How can a binder grip a surface where nonpolar side chains lie among charged groups and backbone that needs hydrogen-bond partners? Burying a hydrophobic group is favorable, but taking water away from a polar one has a cost unless the binder replaces it. That is the problem posed to a nanobody by this site on alkylmercury lyase from Pseudonocardia.

Target sequence, possibly one domain of the protein: MRVELLVVPNCPHENVASQRLRQALDDAGHATTPVEVRTMTAEAVAGTPEFAGSPTILLDGVDPFAEHATGPGAFSCRVYRCEAGLSGAPSTEQLRQVLRR

Starting nanobody: QVQLVESGGGLVQAGDSLRLSCAASGRTVSDLNIGWFRQALGKEREFVAVIFSYAGFTYYTDSVKGRFTISRDNAKNTVYLQMNSLKPEDTAVYYCARFRFDGDTLLDDESYYDYWGQGTQVTVSS

The two are predicted to dock like this:
Amino acid sequence: MRVELLVVPNCPHENVASQRLRQALDDAGHATTPVEVRTMTAEAVAGTPEFAGSPTILLDGVDPFAEHATGPGAFSCRVYRCEAGLSGAPSTEQLRQVLRR
Amino acid sequence: QVQLVESGGGLVQAGDSLRLSCAASGRTVSDLNIGWFRQALGKEREFVAVIFSYAGFTYYTDSVKGRFTISRDNAKNTVYLQMNSLKPEDTAVYYCARFRFDGDTLLDDESYYDYWGQGTQVTVSS
Repeated sequence: MRVELLVVPNCPHENVASQRLRQALDDAGHATTPVEVRTMTAEAVAGTPEFAGSPTILLDGVDPFAEHATGPGAFSCRVYRCEAGLSGAPSTEQLRQVLRR
Repeated sequence: QVQLVESGGGLVQAGDSLRLSCAASGRTVSDLNIGWFRQALGKEREFVAVIFSYAGFTYYTDSVKGRFTISRDNAKNTVYLQMNSLKPEDTAVYYCARFRFDGDTLLDDESYYDYWGQGTQVTVSS
């Protein structure tokens, strides 16, 4: 399984997204699966239609949260609606759920 | 030692625009993450928007996205909330506060905000 974390430069939620994603992967039995962090340029965003704002997470090239994206996928911040509230990254439980398939 | 003071509230009609100001003193606003909350009568205070110090990153609650714009003017040491296409449901006391960002916090959790202003009333009549 290929796991990518797409962020814009200096994204305030890069670290928390990475930490939650690492924890969810470990919990799902993917302890050896690396998280590939991609820092997007404006040009790369234009060429990456699956980028829905920073951070975007791709599992085998697919954004498991695509239906929940709430704004333009351009060079901008993304809000995730978690059970506990609004966050700039998915919750660990949301990530566990999408990895459970 | 930060003080935040809101201004710009008032009585307007549905469809009107209004700009709120959050003036900072004691610290430069360019070093602060500043958010807006609102509280309607009889309801809990709810998150509206936040602007981050670095790179001016902004986040909005769904009900205001596309209508409200948060921005910063470093020369005036002030954060603005431009509110367009106002609805009666936007009637509330609006507060600004500093978001104590540490990377693992919820944008709409009041406990992560401090230096709350005293609030400014916005009333939108139909």

All structures and outcomes here are computed, and none has been measured. Numbering runs sequentially along each chain, with no antibody scheme.

Initially, the binder's CDR2 loop lies against target V8, N10 to H13, C77 and V79. Its CDR3 loop reaches target P12, H13, V16, R20 and A84 to S87. Each mutant is made from, and compared with, the best design so far, called the reference.

## Mutant 1

Would F57Y/G103P/T105I bind the target better or worse than the starting design?

Result: Worse, by prediction. Binder F57 rests against target V8, N10 to P12 and C77, while binder G103 and T105 only graze the surface. The mutant cannot be placed reliably. An added hydroxyl or a stiffer CDR3 could be responsible, but no substitution is tested alone.

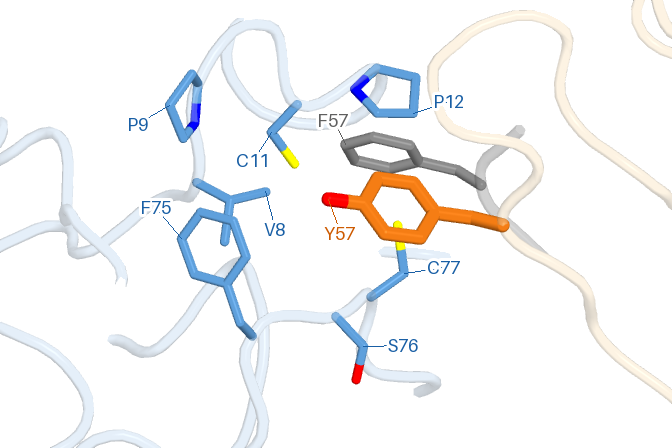
F57Y near target V8, P12 and C77, with the old side chain gray, the new one orange and target residues blue. Dashes in these pictures mark polar contacts in a single prediction; some don't hold up in repeat predictions, and the text doesn't count them.

## Mutant 2

In terms of binding, is Y54F/T105S/L107Y an improvement or a regression?

Result: A large predicted improvement, and the new reference. Binder Y54 meets only target N10, whereas F54 gives up a hydrogen bond there and nestles against V8, N10, C11, P12 and C77. Binder Y107 keeps its predecessor's backbone hydrogen bond to target L86, adds a hydrogen bond to H13, and extends the packing from S87 to H13, V79 and L86. Binder S105 remains peripheral.

The pose shifts too: binder F57 trades target V8 and N10 for V79, binder F52 leaves target P12, and binder Y59 gains target R81 and L86. Both new rings plausibly help, though the credit cannot be divided.

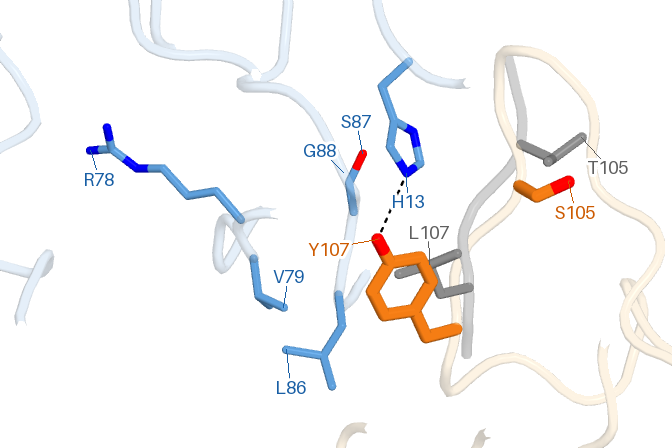
L107Y and T105S near target H13, V79, L86 and S87.

## Mutant 3

How would binding shift if the binder took on F52M/F54Y/L106S?

Result: It is predicted to weaken greatly, and no dependable pose emerges. F54Y returns a hydroxyl to a closely packed ring, while L106S removes a leucine lying on target A84 and G85. Either could hurt, and a contribution from F52M cannot be excluded.

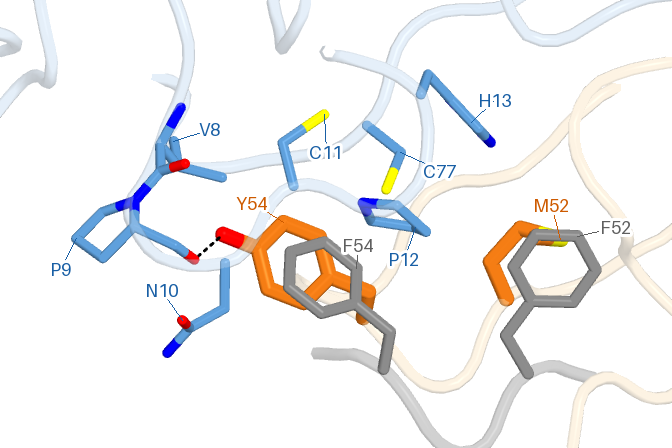
F54Y and F52M near target N10, P12, H13 and C77.

## Mutant 4

Would F101L bind better or worse than the reference?

Result: Better, as modelled, so it is carried forward. Binder F101 contacts target P12 and H13. Leucine keeps P12, and binder F52 now settles against target C77. A smaller hydrophobic side chain may let the neighboring loop seat more comfortably.

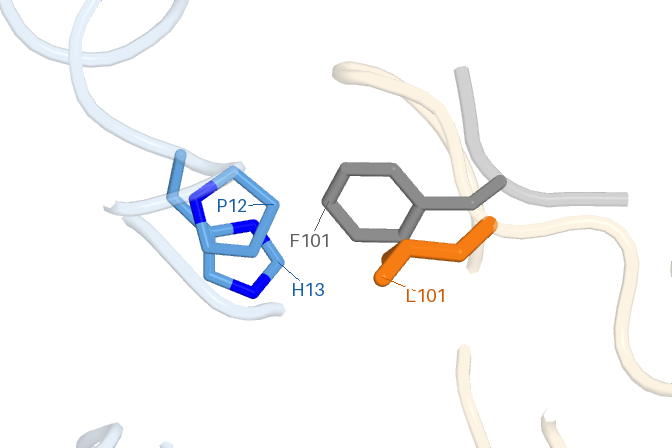
F101L beside target P12 and H13.

## Mutant 5

Is G56D an improvement or a regression?

Result: Neither; predicted binding is on par, and the reference stands. Neither glycine nor aspartate makes a lasting target contact here, so the added charge probably stays in water.

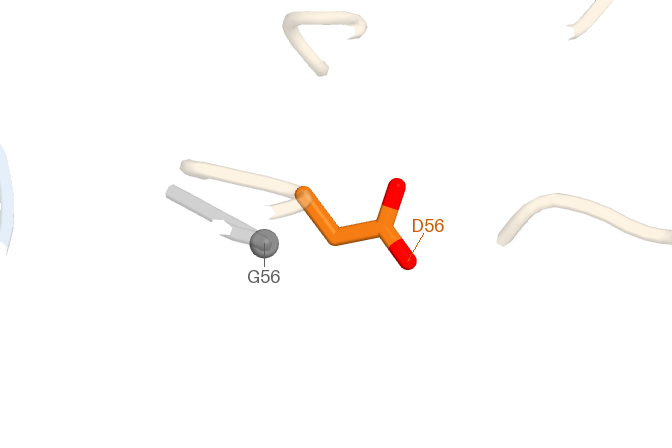
G56D, with no target residue near enough to draw.

## Mutant 6

How would binding shift with Y59S?

Result: It is expected to weaken sharply. Binder Y59 lies against target V79 and L86 and hydrogen-bonds to R81. With serine, the complex has no trustworthy arrangement. Serine retains a hydroxyl but presumably lacks the reach and surface of the ring.

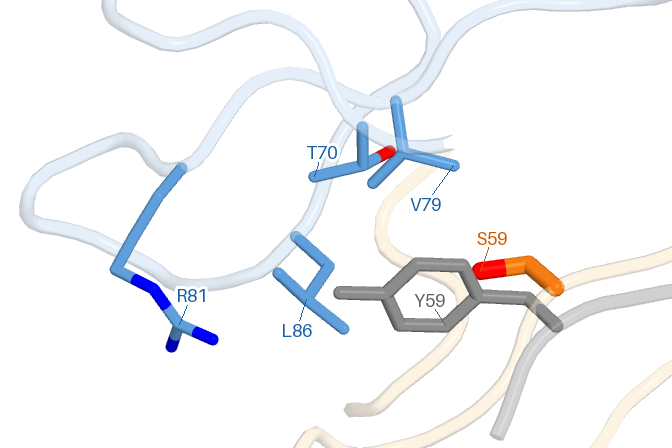
Y59S near target V79, R81 and L86.

## Mutant 7

Would F52L bind better or worse than the reference?

Result: Better in the prediction, making this the new reference. Binder F52 presses on target C77, which leucine only brushes, and binder Y107 loses its packing against target H13 while keeping the hydrogen bond. These losses do not explain the gain.

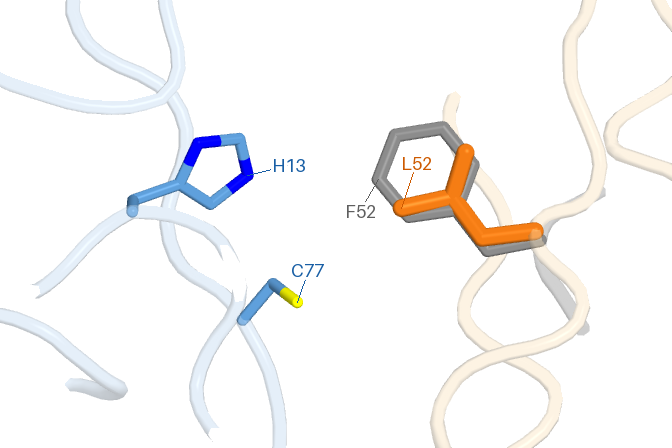
F52L beside target H13 and C77.

## Mutant 8

For binding, is G103N an improvement or a regression?

Result: Neither; it is computed to perform on par, and glycine stays. Binder G103 skims target V16 and R20. Asparagine packs against V16 and hydrogen-bonds to target Q19, with a backbone hydrogen bond to R20 as well. These new bonds may merely repay the cost of displacing water.

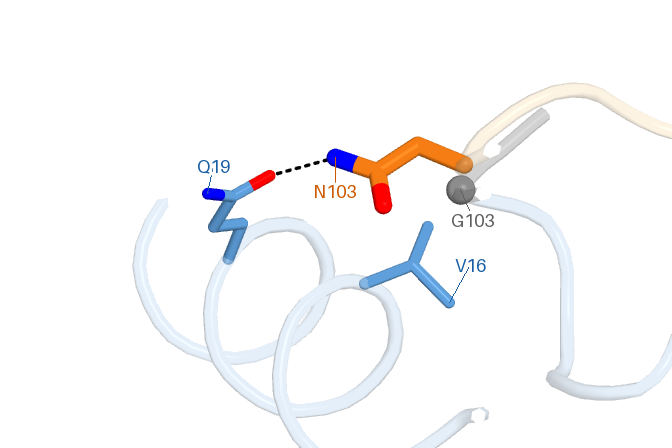
G103N beside target V16 and Q19.

## Mutant 9

What would happen to binding if the binder took on Y59Q?

Result: It is predicted to weaken greatly. Glutamine holds none of the tyrosine's contacts with target V79, R81 and L86. The pose moves, and binder F47 also loses target L86. A flexible polar chain seems a poor replacement for a broad ring.

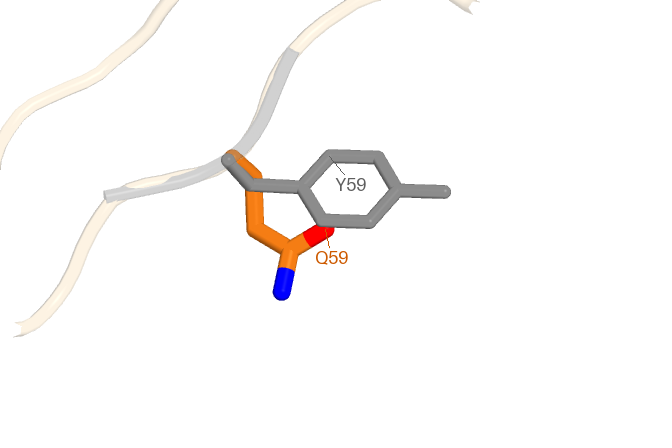
Y59Q, with the old binder laid onto the new pose and no target residue near enough to draw.

## Mutant 10

Would L106Y/Y107L/D108L bind better or worse than the reference?

Result: Far worse, by prediction, with no reliable placement. The original three residues cover target A84 to S87 and hydrogen-bond to H13 and the L86 backbone. Leucine side chains cannot form hydrogen bonds, which may matter, but the three effects are entangled.

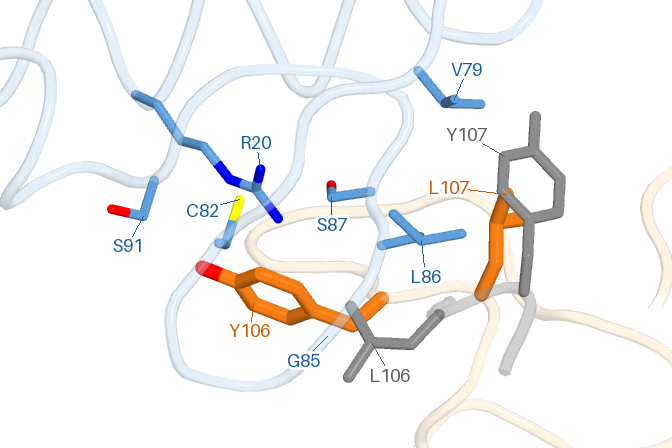
L106Y and Y107L near target R20, V79, L86 and S87.

## Mutant 11

Is L101V/S105E/Y107V an improvement or a regression?

Result: A large predicted regression, leaving the pose uncertain. In the reference, binder L101 meets target P12 and H13, and binder Y107 spans target H13, V79, L86 and S87. The valines may be too short for these roles, although the new charge at binder position 105 could also contribute.

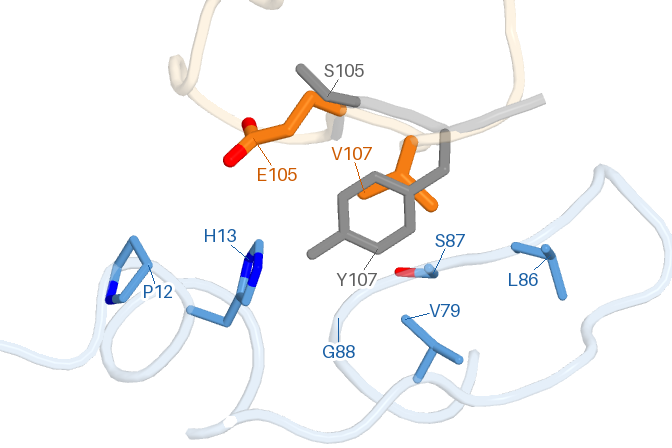
Y107V and S105E near target H13, V79, L86 and S87.

## Mutant 12

How would binding shift with D108F?

Result: It is expected to weaken severely. Binder D108 sits against target G85 and L86 and hydrogen-bonds to the L86 backbone. The mutant finds no convincing pose, perhaps because phenylalanine adds bulk while leaving that backbone without its partner.

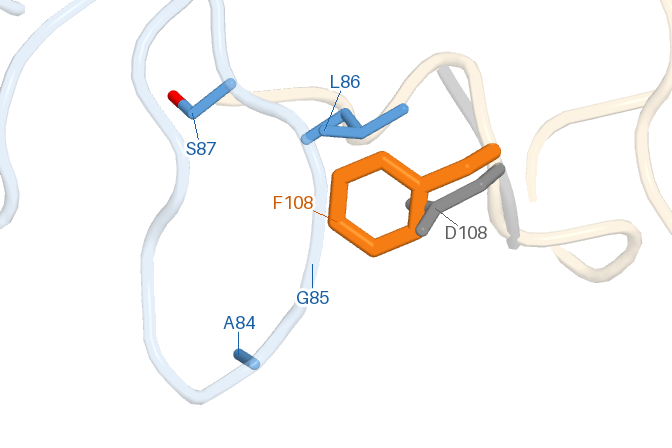
D108F laid onto the earlier design's pose, near target A84 to S87.

## Mutant 13

Would Y59W bind better or worse than the reference?

Result: Neither; predicted binding is about the same, so tyrosine remains. Tryptophan keeps target V79 and gains T70, while losing L86 and the hydrogen bond to R81. Set beside serine and glutamine, this suggests that a large aromatic surface matters more here than that particular bond.

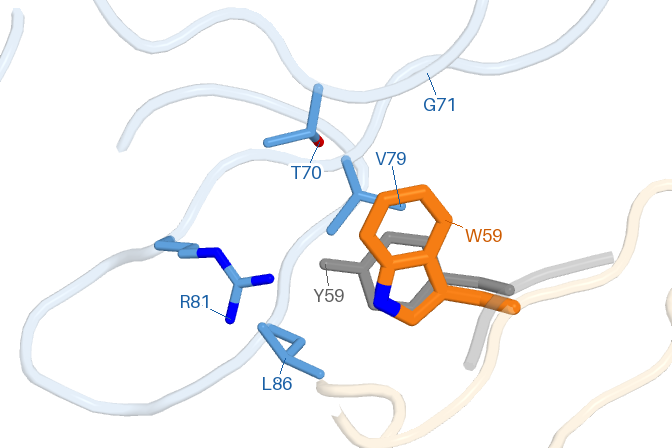
Y59W near target T70, V79, R81 and L86.

## Mutant 14

In terms of binding, is L106P an improvement or a regression?

Result: A large computed regression. Binder L106 covers target A84, G85 and S87, and the mutant cannot be positioned with confidence. Proline shortens the reach and restricts the backbone, possibly disturbing the adjacent pairing of binder Y107 with target L86.

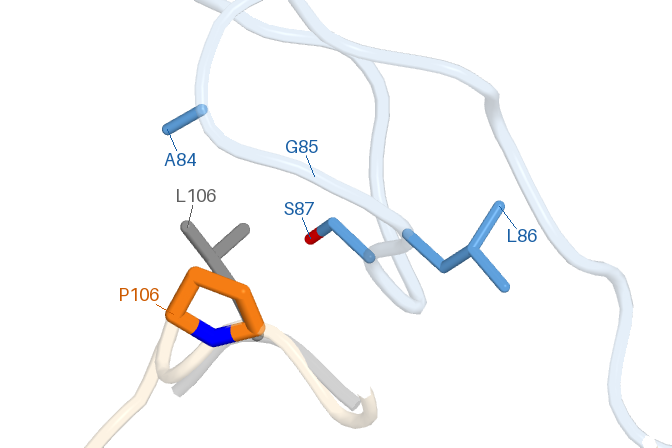
L106P beside target A84 to S87.

## Mutant 15

How would binding respond to F54N?

Result: It is predicted to weaken greatly. Binder F54 fits against target V8, N10 to P12 and C77, whereas asparagine keeps no stable contact. Binder Y59 also loses target L86. This patch appears to favor a nonpolar ring over a small amide.

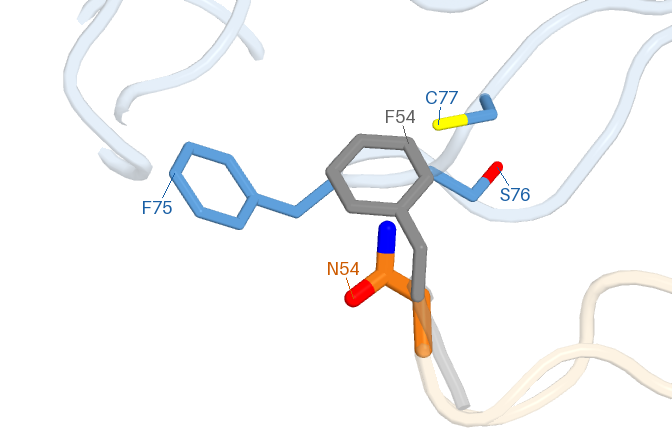
F54N near target F75, S76 and C77, with the old binder laid onto the new pose.

## Mutant 16

Would L106Y alone bind better or worse than the reference?

Result: Worse, as modelled. Tyrosine retains the leucine's contacts with target A84, G85 and S87, adding L86 and a hydrogen bond to R20. The contacts do not account for the decline, so adding interactions is no guarantee of progress.

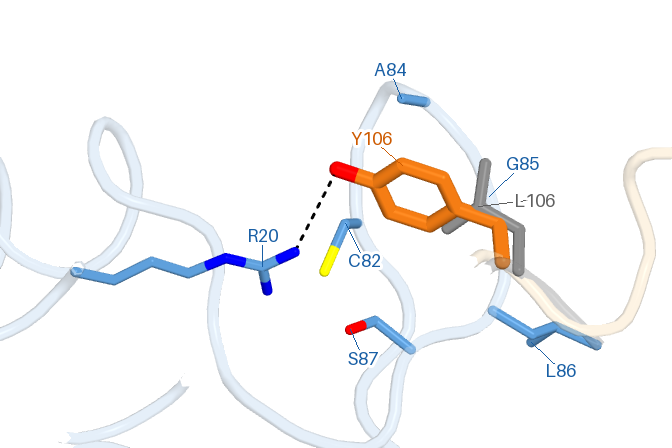
L106Y near target R20 and A84 to S87.

## Mutant 17

Is G103L/S105L/L106S an improvement or a regression?

Result: A large predicted regression, without a credible pose. Two binder positions at the fringe gain leucines, while the leucine covering target A84, G85 and S87 is lost. Mutant 3 also contains L106S, which makes it a suspect, but neither mutant isolates it.

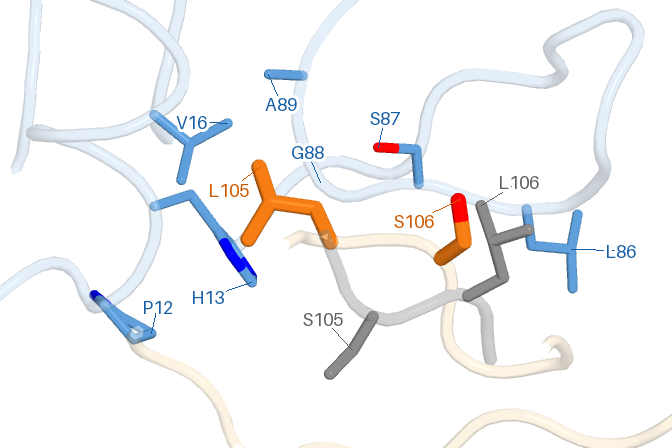
L106S and S105L near target V16, L86 and S87.

## What this target wants

The best design is mutant 7, which carries F52L/Y54F/F101L/T105S/L107Y. Its interface is modelled with confidence, and it is predicted to bind far better than the start.

Final sequence: QVQLVESGGGLVQAGDSLRLSCAASGRTVSDLNIGWFRQALGKEREFVAVILSFAGFTYYTDSVKGRFTISRDNAKNTVYLQMNSLKPEDTAVYYCARFRLDGDSLYDDESYYDYWGQGTQVTVSS

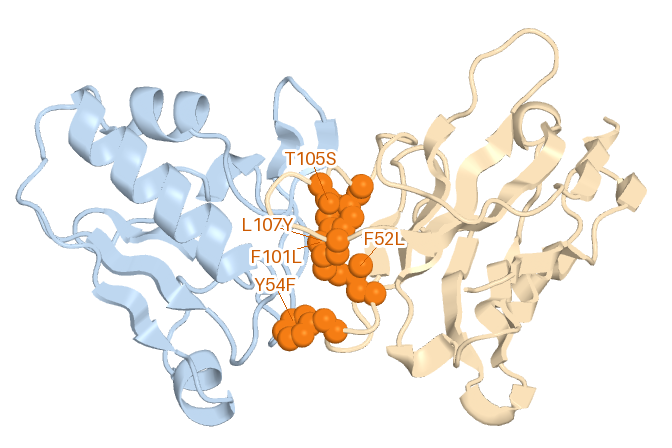
The final complex, with the target pale blue, the binder pale orange and side chains that differ from the start as orange spheres.

In CDR2, the predictions favor phenylalanine at binder position 54, against target V8, N10 to P12 and C77, and a large aromatic residue at binder position 59, over target V79. At binder positions 52 and 101, they prefer leucine to phenylalanine.

Along target A84 to S87, they favor binder L106 for packing, Y107 for pairing with the target backbone while reaching target H13, and D108 for its hydrogen bond to the backbone of target L86. Around these, binder F57 covers target C77 and V79, and binder F47 meets target L86. Binder D62 and D104 form salt bridges with target R81 and R20, respectively, though their importance is untested.

The predictions argue against serine or glutamine at binder position 59, asparagine at 54, proline or tyrosine at 106, and phenylalanine at 108. The polar additions tried at 56 and 103 bring no predicted benefit.